# Shaping a minibinder for a Nocardia oxidase domain

A phenylalanine in a surface loop, just past a short strand, was the landmark of this site on the pyridoxamine 5'-phosphate oxidase N-terminal domain-containing protein from Nocardia. Around it lay a glutamate-rich helix and another helix bearing alanines and basic residues. Every structure here was predicted, and each verdict on binding was calculated from those structures rather than measured.

Target sequence: MWSPATVPNVRERELLEEYIAGAGLMQLSTVCADGTPVVCTVWYVPSFAPDRMLFISRQDRVHSRNIRRNPAVAGAVLADPPTELGLTGRGVSFTGRAAELPGTGIDAKKRAFAARWPRSTGVLGAMPDCASRMYEIAVERWVLFDEENFRESPRREIAGQ

Starting minibinder, 89 residues: MTDEEITAILEEVGAKPSDKETASWEAELRLPNGTLTLRMRRRGDKLVAWATYREDGPDISVPPAKAIEAENADDIRRYIEKAKAPFRS

Predicted complex (target, then binder):
């Protein structure tokens, strides 16, 4: 007879990495000069330990200018699209600090991004002679939201590594 | 996937249980310039799989392909080949 006390544990960190690796778009929030938050949607590549989120964007975008002024950012990724109203949700949010990377001297990061998103090879190769740059977010704190694996307490705070 | 199918594919790829978790497994595959780590977790009757690649030297570990929910062993085999493809030479 199985006891309720023997329910298997699932590691928060493993689920966090799975969910981030299972998506490709994030919603990214940056802060305008007047304090207004704005949100954009960007394709990303994560890295783990150290925890980073990489994306490519033109230098003249609102979020790019915001990051140059104020590196504080937040973001979110959904693990599953909902299939019915009221079903369990799974997703990850985070806070961190973003920086624009130079257009040269980042070959390992360019390779990582192109491996995941091969269509990015052209813009990556055109740097620094184009208006696009890679941005790197150093993640300081994650929040895993997982009603499937942590029904009673689905909000799990995880330190950035 | 049946329990037998899951066991068979885990043995085929040389996966070992995660140190701290149940229903989770990890395998390392050596490539010419780095290591691909495959992680798998049972979710109901499917096996969720995702990988990270870490180059020798640079301290960056990235997933080269989107995580999948495998419905059979062939899904796992195809995922591994997809994840290895950018780094085969």

The binder's sheet faced the target's acidic helix, while a long binder loop ran alongside target V45 to F48. Each step made one or more replacements in the template, meaning the best design so far, and was compared with it.

## The sheet and adjoining loop

Step 1, W50K+I60E, underperformed severely in silico. In the template, binder W50 on the third strand lay over target E17, E18 and A21, and the loop residue I60 rested against target S47 and K109. The variant could not be placed reliably on the target. Although each new charge complemented its neighbors on paper, losing nonpolar surface probably mattered more. The effects of the two replacements could not be separated.

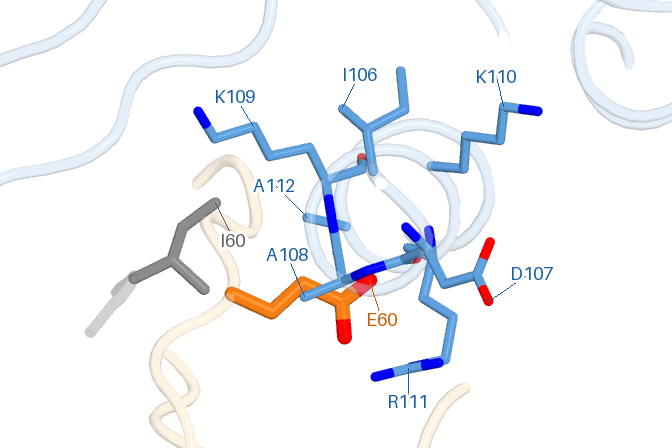
Binder I60E laid onto the template's pose near target A108, K109 and A112, with the old side chain gray, the new one orange and target residues blue. Only one of the repeated predictions is pictured each time, with dashes for its possible hydrogen bonds; the text follows the consensus of the predictions, so the two can differ.

In step 2, R43S was predicted to diminish binding drastically. From the second strand, binder R43 had formed salt bridges with target D80 and E148, despite the like charge of target R90 nearby. Serine has neither the reach nor the charge for this, and no dependable pose remained. This single replacement marked the arginine as a likely anchor.

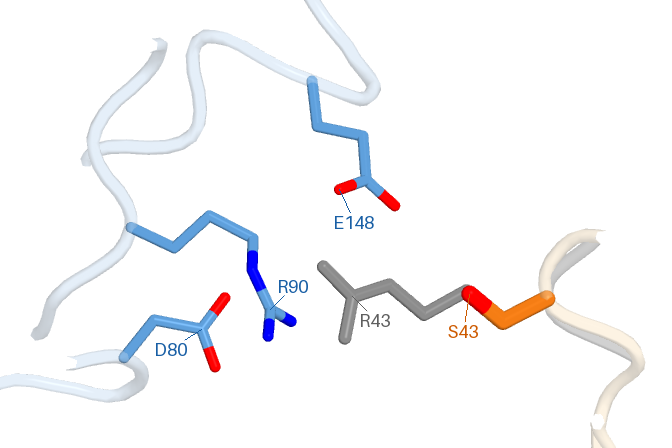
Binder R43S laid onto the template's pose beside target D80, R90 and E148.

## The loop along the target's strand

P63S, in step 3, left the binder less likely to bind, by the model. Binder P63 had nestled against target A21 and P46. Serine stayed against P46 and made a backbone hydrogen bond to it, but let go of A21. Binder T52 also left target F48, and binder S61 lost its backbone-to-backbone bond with that residue. Proline restricts backbone rotation, so its removal may have unsettled the surrounding loop.

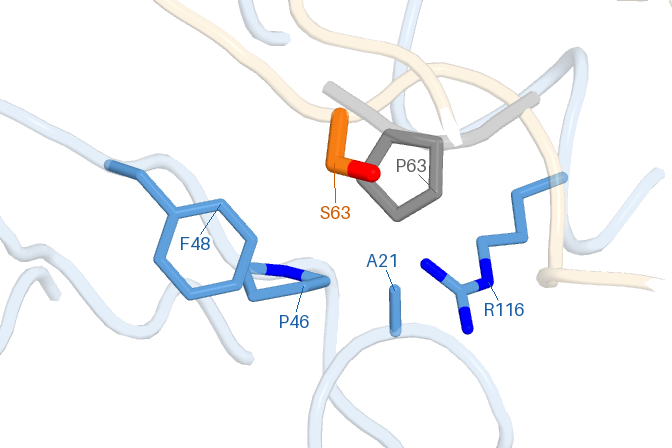
Binder P63S with target A21, P46, F48 and R116.

Step 4 combined I60N+P63L and underperformed in silico. Binder N60 only grazed target A108, giving up isoleucine's contacts with S47 and K109. Binder L63 still covered target A21 and P46 and reached F48, yet binder T52 and S61 lost their hold on F48. Either the polar residue at 60 or the missing proline could have been responsible.

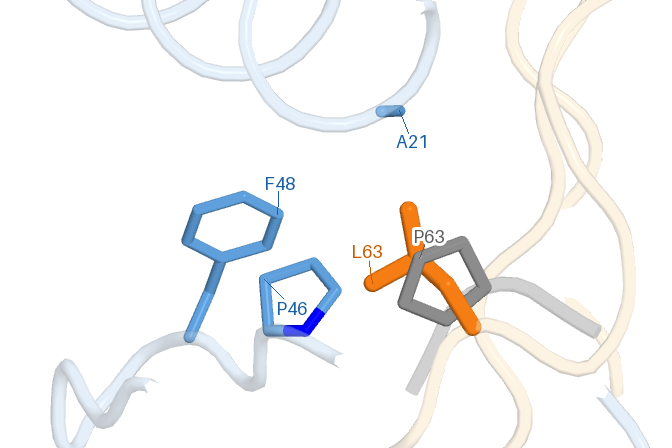
Binder P63L among target A21, P46 and F48.

For step 5, I60L+S61V was predicted to boost binding, and it became the template. Leucine at binder position 60 kept target K109 and exchanged S47 for A108, a nonpolar setting made of an alanine methyl and a lysine's hydrocarbon stem. Binder V61 retained the backbone bond to target F48. Valine favors extended backbones and may have steadied that pairing, but neither replacement was tested alone.

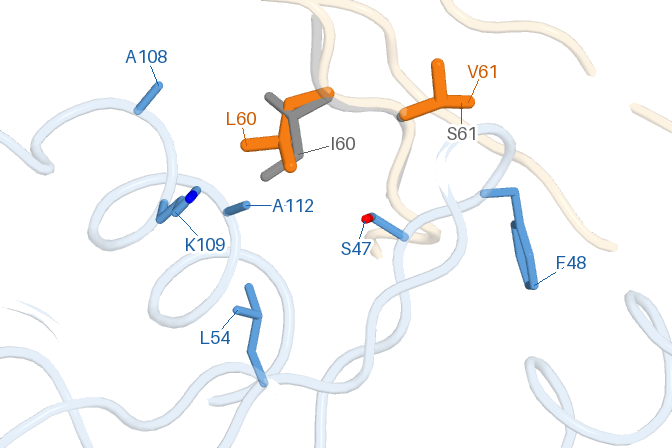
Binder I60L+S61V with target S47, F48, A108, K109 and A112.

With R43K+P64R in step 6, the binder was far less likely to bind, by the model. The salt bridges from binder R43 to target D80 and E148 could no longer be traced, because the pose became uncertain. Lysine keeps the charge but lacks arginine's broad, forked head for spanning carboxylates. Binder P64 had only brushed target A115 and R116, though its replacement could also have disturbed the loop.

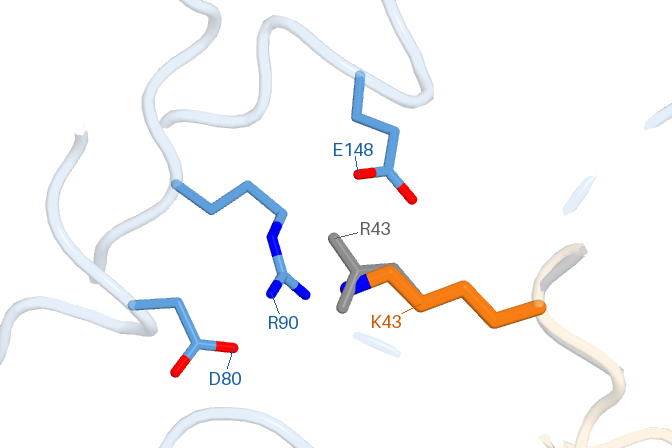
Binder R43K laid onto the template's pose near target D80, R90 and E148.

Step 7 brought K20W+P63V, which underperformed by a wide margin in silico. Binder K20, in an earlier loop, had no lasting target contact, whereas P63 had sat against target A21 and P46. The model found no trustworthy arrangement for the variant. Loss of the proline was again a plausible cause, although the bulky tryptophan could have contributed.

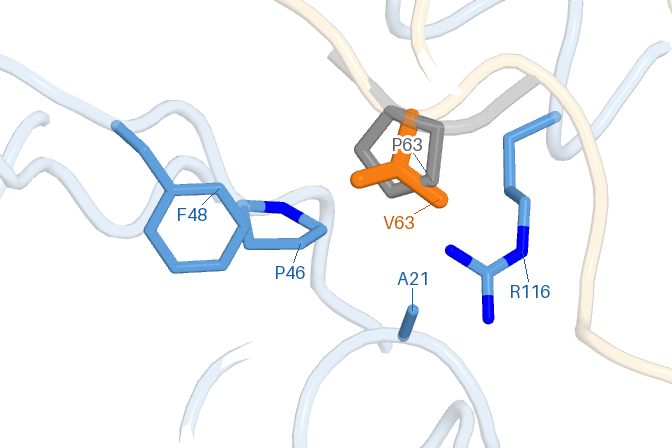
Binder P63V with target A21, P46, F48 and R116.

The model predicted diminished binding for step 8, P63S+K66R. Binder S63 hydrogen-bonded to target P46 and R116. Binder R66 bonded to the backbone of target G22, which lysine had simply leaned on, and lay against R116 and W117. However, position 63 lost target A21, while binder T52 and V61 lost their contacts with F48. The added polar bonds apparently did not compensate, and the step 5 template stayed.

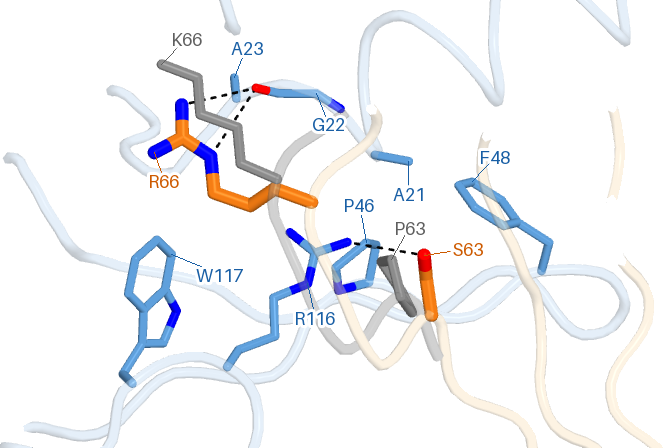
Binder P63S+K66R with target A21, G22, P46, F48, R116 and W117.

## The margins of the interface

In step 9, S18T+L29F outperformed the template in silico and was carried forward. Binder T18, in a loop, only skimmed target E14, as serine had. Position 29, on the binder's first strand, had no steady contact with the target before or after. Binder V61 gained a backbone hydrogen bond to target S47, but the replaced residues' own contacts did not explain the result.

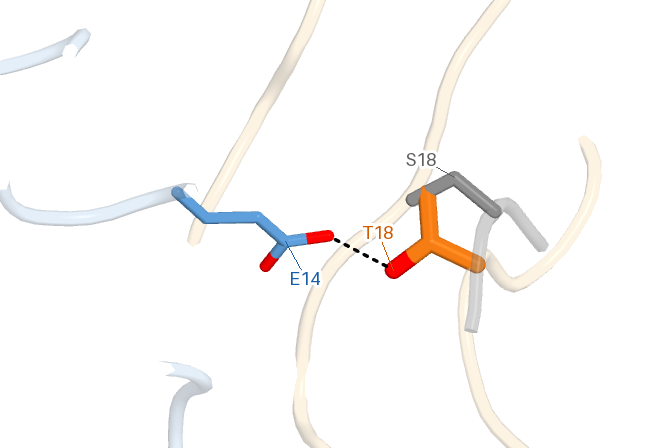
Binder S18T beside target E14.

Step 10, P64M, was predicted to diminish binding sharply. Binder P64 had been peripheral, near target A115 and R116. Methionine bonded through its backbone to R116 and moved onto target A21, P46 and F48, into the patch used by binder P63, which now met target A112. Binder T52 lost target F48, and binder P58 and L60 lost A108. The loop seemed to have slipped, suggesting that a proline with little contact can still position its neighbors.

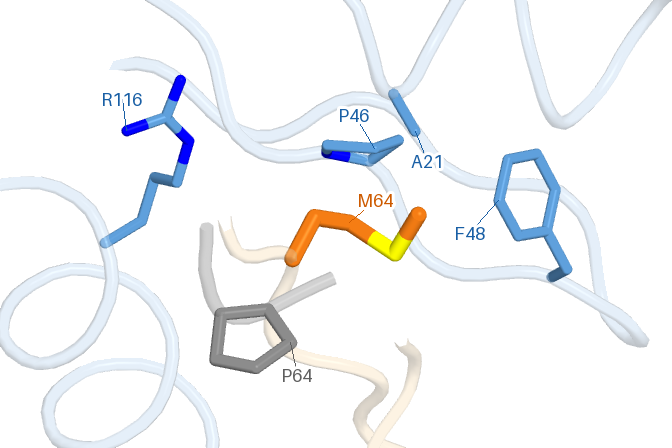
Binder P64M with target A21, P46, F48 and R116.

P58E made the binder more likely to bind in step 11, by the model, and joined the template. Glutamate rested against target A108 just as proline had. Next door, binder D59 gained a salt bridge and a backbone hydrogen bond with target R52, and binder A67 settled against target A21. Freeing the backbone here may have let the aspartate reach its partner. The target's basic surroundings may also have suited an extra negative charge, although E58 formed no salt bridge itself.

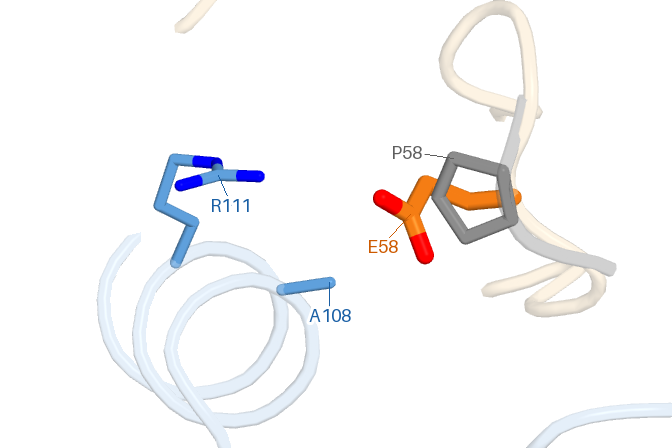
Binder P58E near target A108 and R111.

## The two helical faces

Step 12 paired R41L+L60R and underperformed heavily in silico. On the second strand, binder R41 had lain against target L15 and formed a salt bridge with E18; leucine made only glancing contact. Binder R60 left target A108 and reached E136, but placed its charge close to target R52 and K109. Binder R43 meanwhile abandoned target D80 and E148 for E18. Removing one arginine may thus have diverted the other, though repulsion at position 60 could also have mattered.

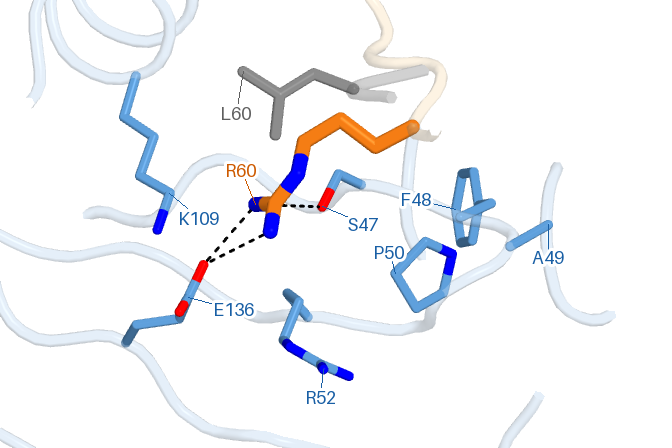
Binder L60R with target S47, F48, R52, K109 and E136.

L60V, in step 13, performed on a par with the template in silico and was not kept. Binder V60 held target K109 but lost A108, and binder W50 lost target E14. A smaller nonpolar side chain appeared sufficient, so the A108 contact at this position was probably dispensable.

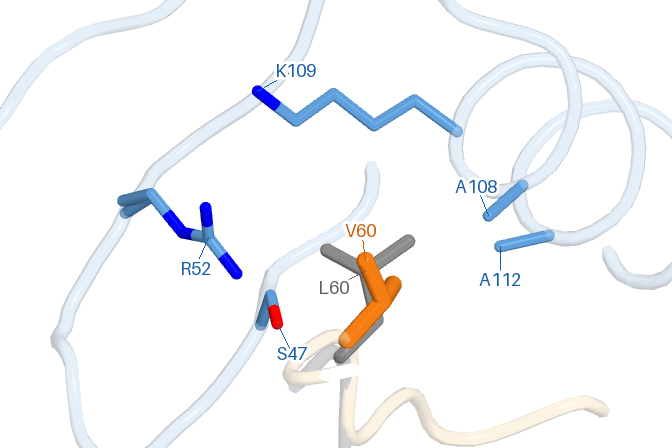
Binder L60V with target S47, R52, A108, K109 and A112.

Predicted binding fell steeply in step 14, with L60G+P64A. Binder G60 left target A108 and K109 and merely brushed F48, A49 and P50, while binder A64 had no persistent contact. The pose shifted, separating binder S24 from target E14 and binder R41 from L15. Both replacements add backbone freedom, and glycine also removes a nonpolar side chain, so either might have loosened the loop.

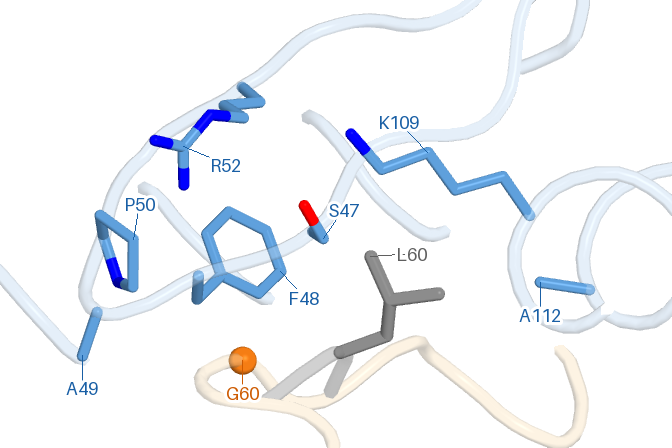
Binder L60G with target S47, F48, A49, P50, R52 and K109.

Step 15, R41F+D59Y, was much less likely to bind, by the model. Binder F41 lay against target E14 instead of L15 and E18. Binder Y59 touched target P50 and hydrogen-bonded to K109, but gave up the bonds to R52. The pose moved, and binder R43 again traded target D80 and E148 for E18. Aromatic surface seemed a poor substitute for these charge pairs, though the individual costs were unknown.

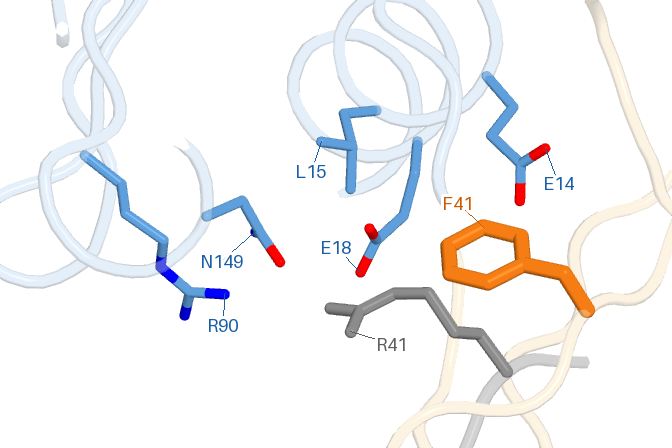
Binder R41F with target E14, L15, E18 and R90.

## What the target asked of a binder

The best design came from step 11 and carried S18T+L29F+P58E+I60L+S61V. It far outperformed the starting design in silico, with a confidently predicted interface.

Final sequence: MTDEEITAILEEVGAKPTDKETASWEAEFRLPNGTLTLRMRRRGDKLVAWATYREDGEDLVVPPAKAIEAENADDIRRYIEKAKAPFRS

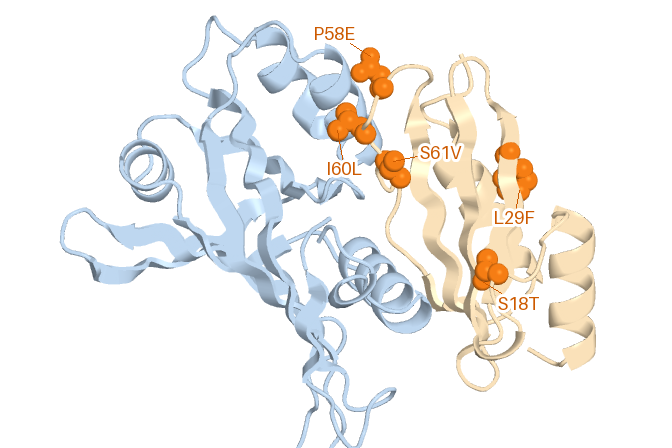
The final complex, with the target pale blue, the binder pale orange and side chains that differ from the start as orange spheres.

The predictions favored arginine at binder position 43, facing target D80 and E148. Less directly, they supported binder R41 against target E18 and the broad ring of W50 across the acidic helix.

Along the loop, they favored glutamate at binder position 58, aspartate at 59 for target R52, and leucine or valine at 60 against target K109. The preferred arrangement paired the backbone of binder V61 with target S47 and F48, kept binder T52 against F48, and retained prolines at 63 and 64.

The predictions argued against removing the sheet's arginines, replacing either of those prolines, or putting a polar, charged or glycine residue at 60, although several of these changes were tried only in pairs. New contacts did not help predicted binding when they came at the expense of the fit around target F48.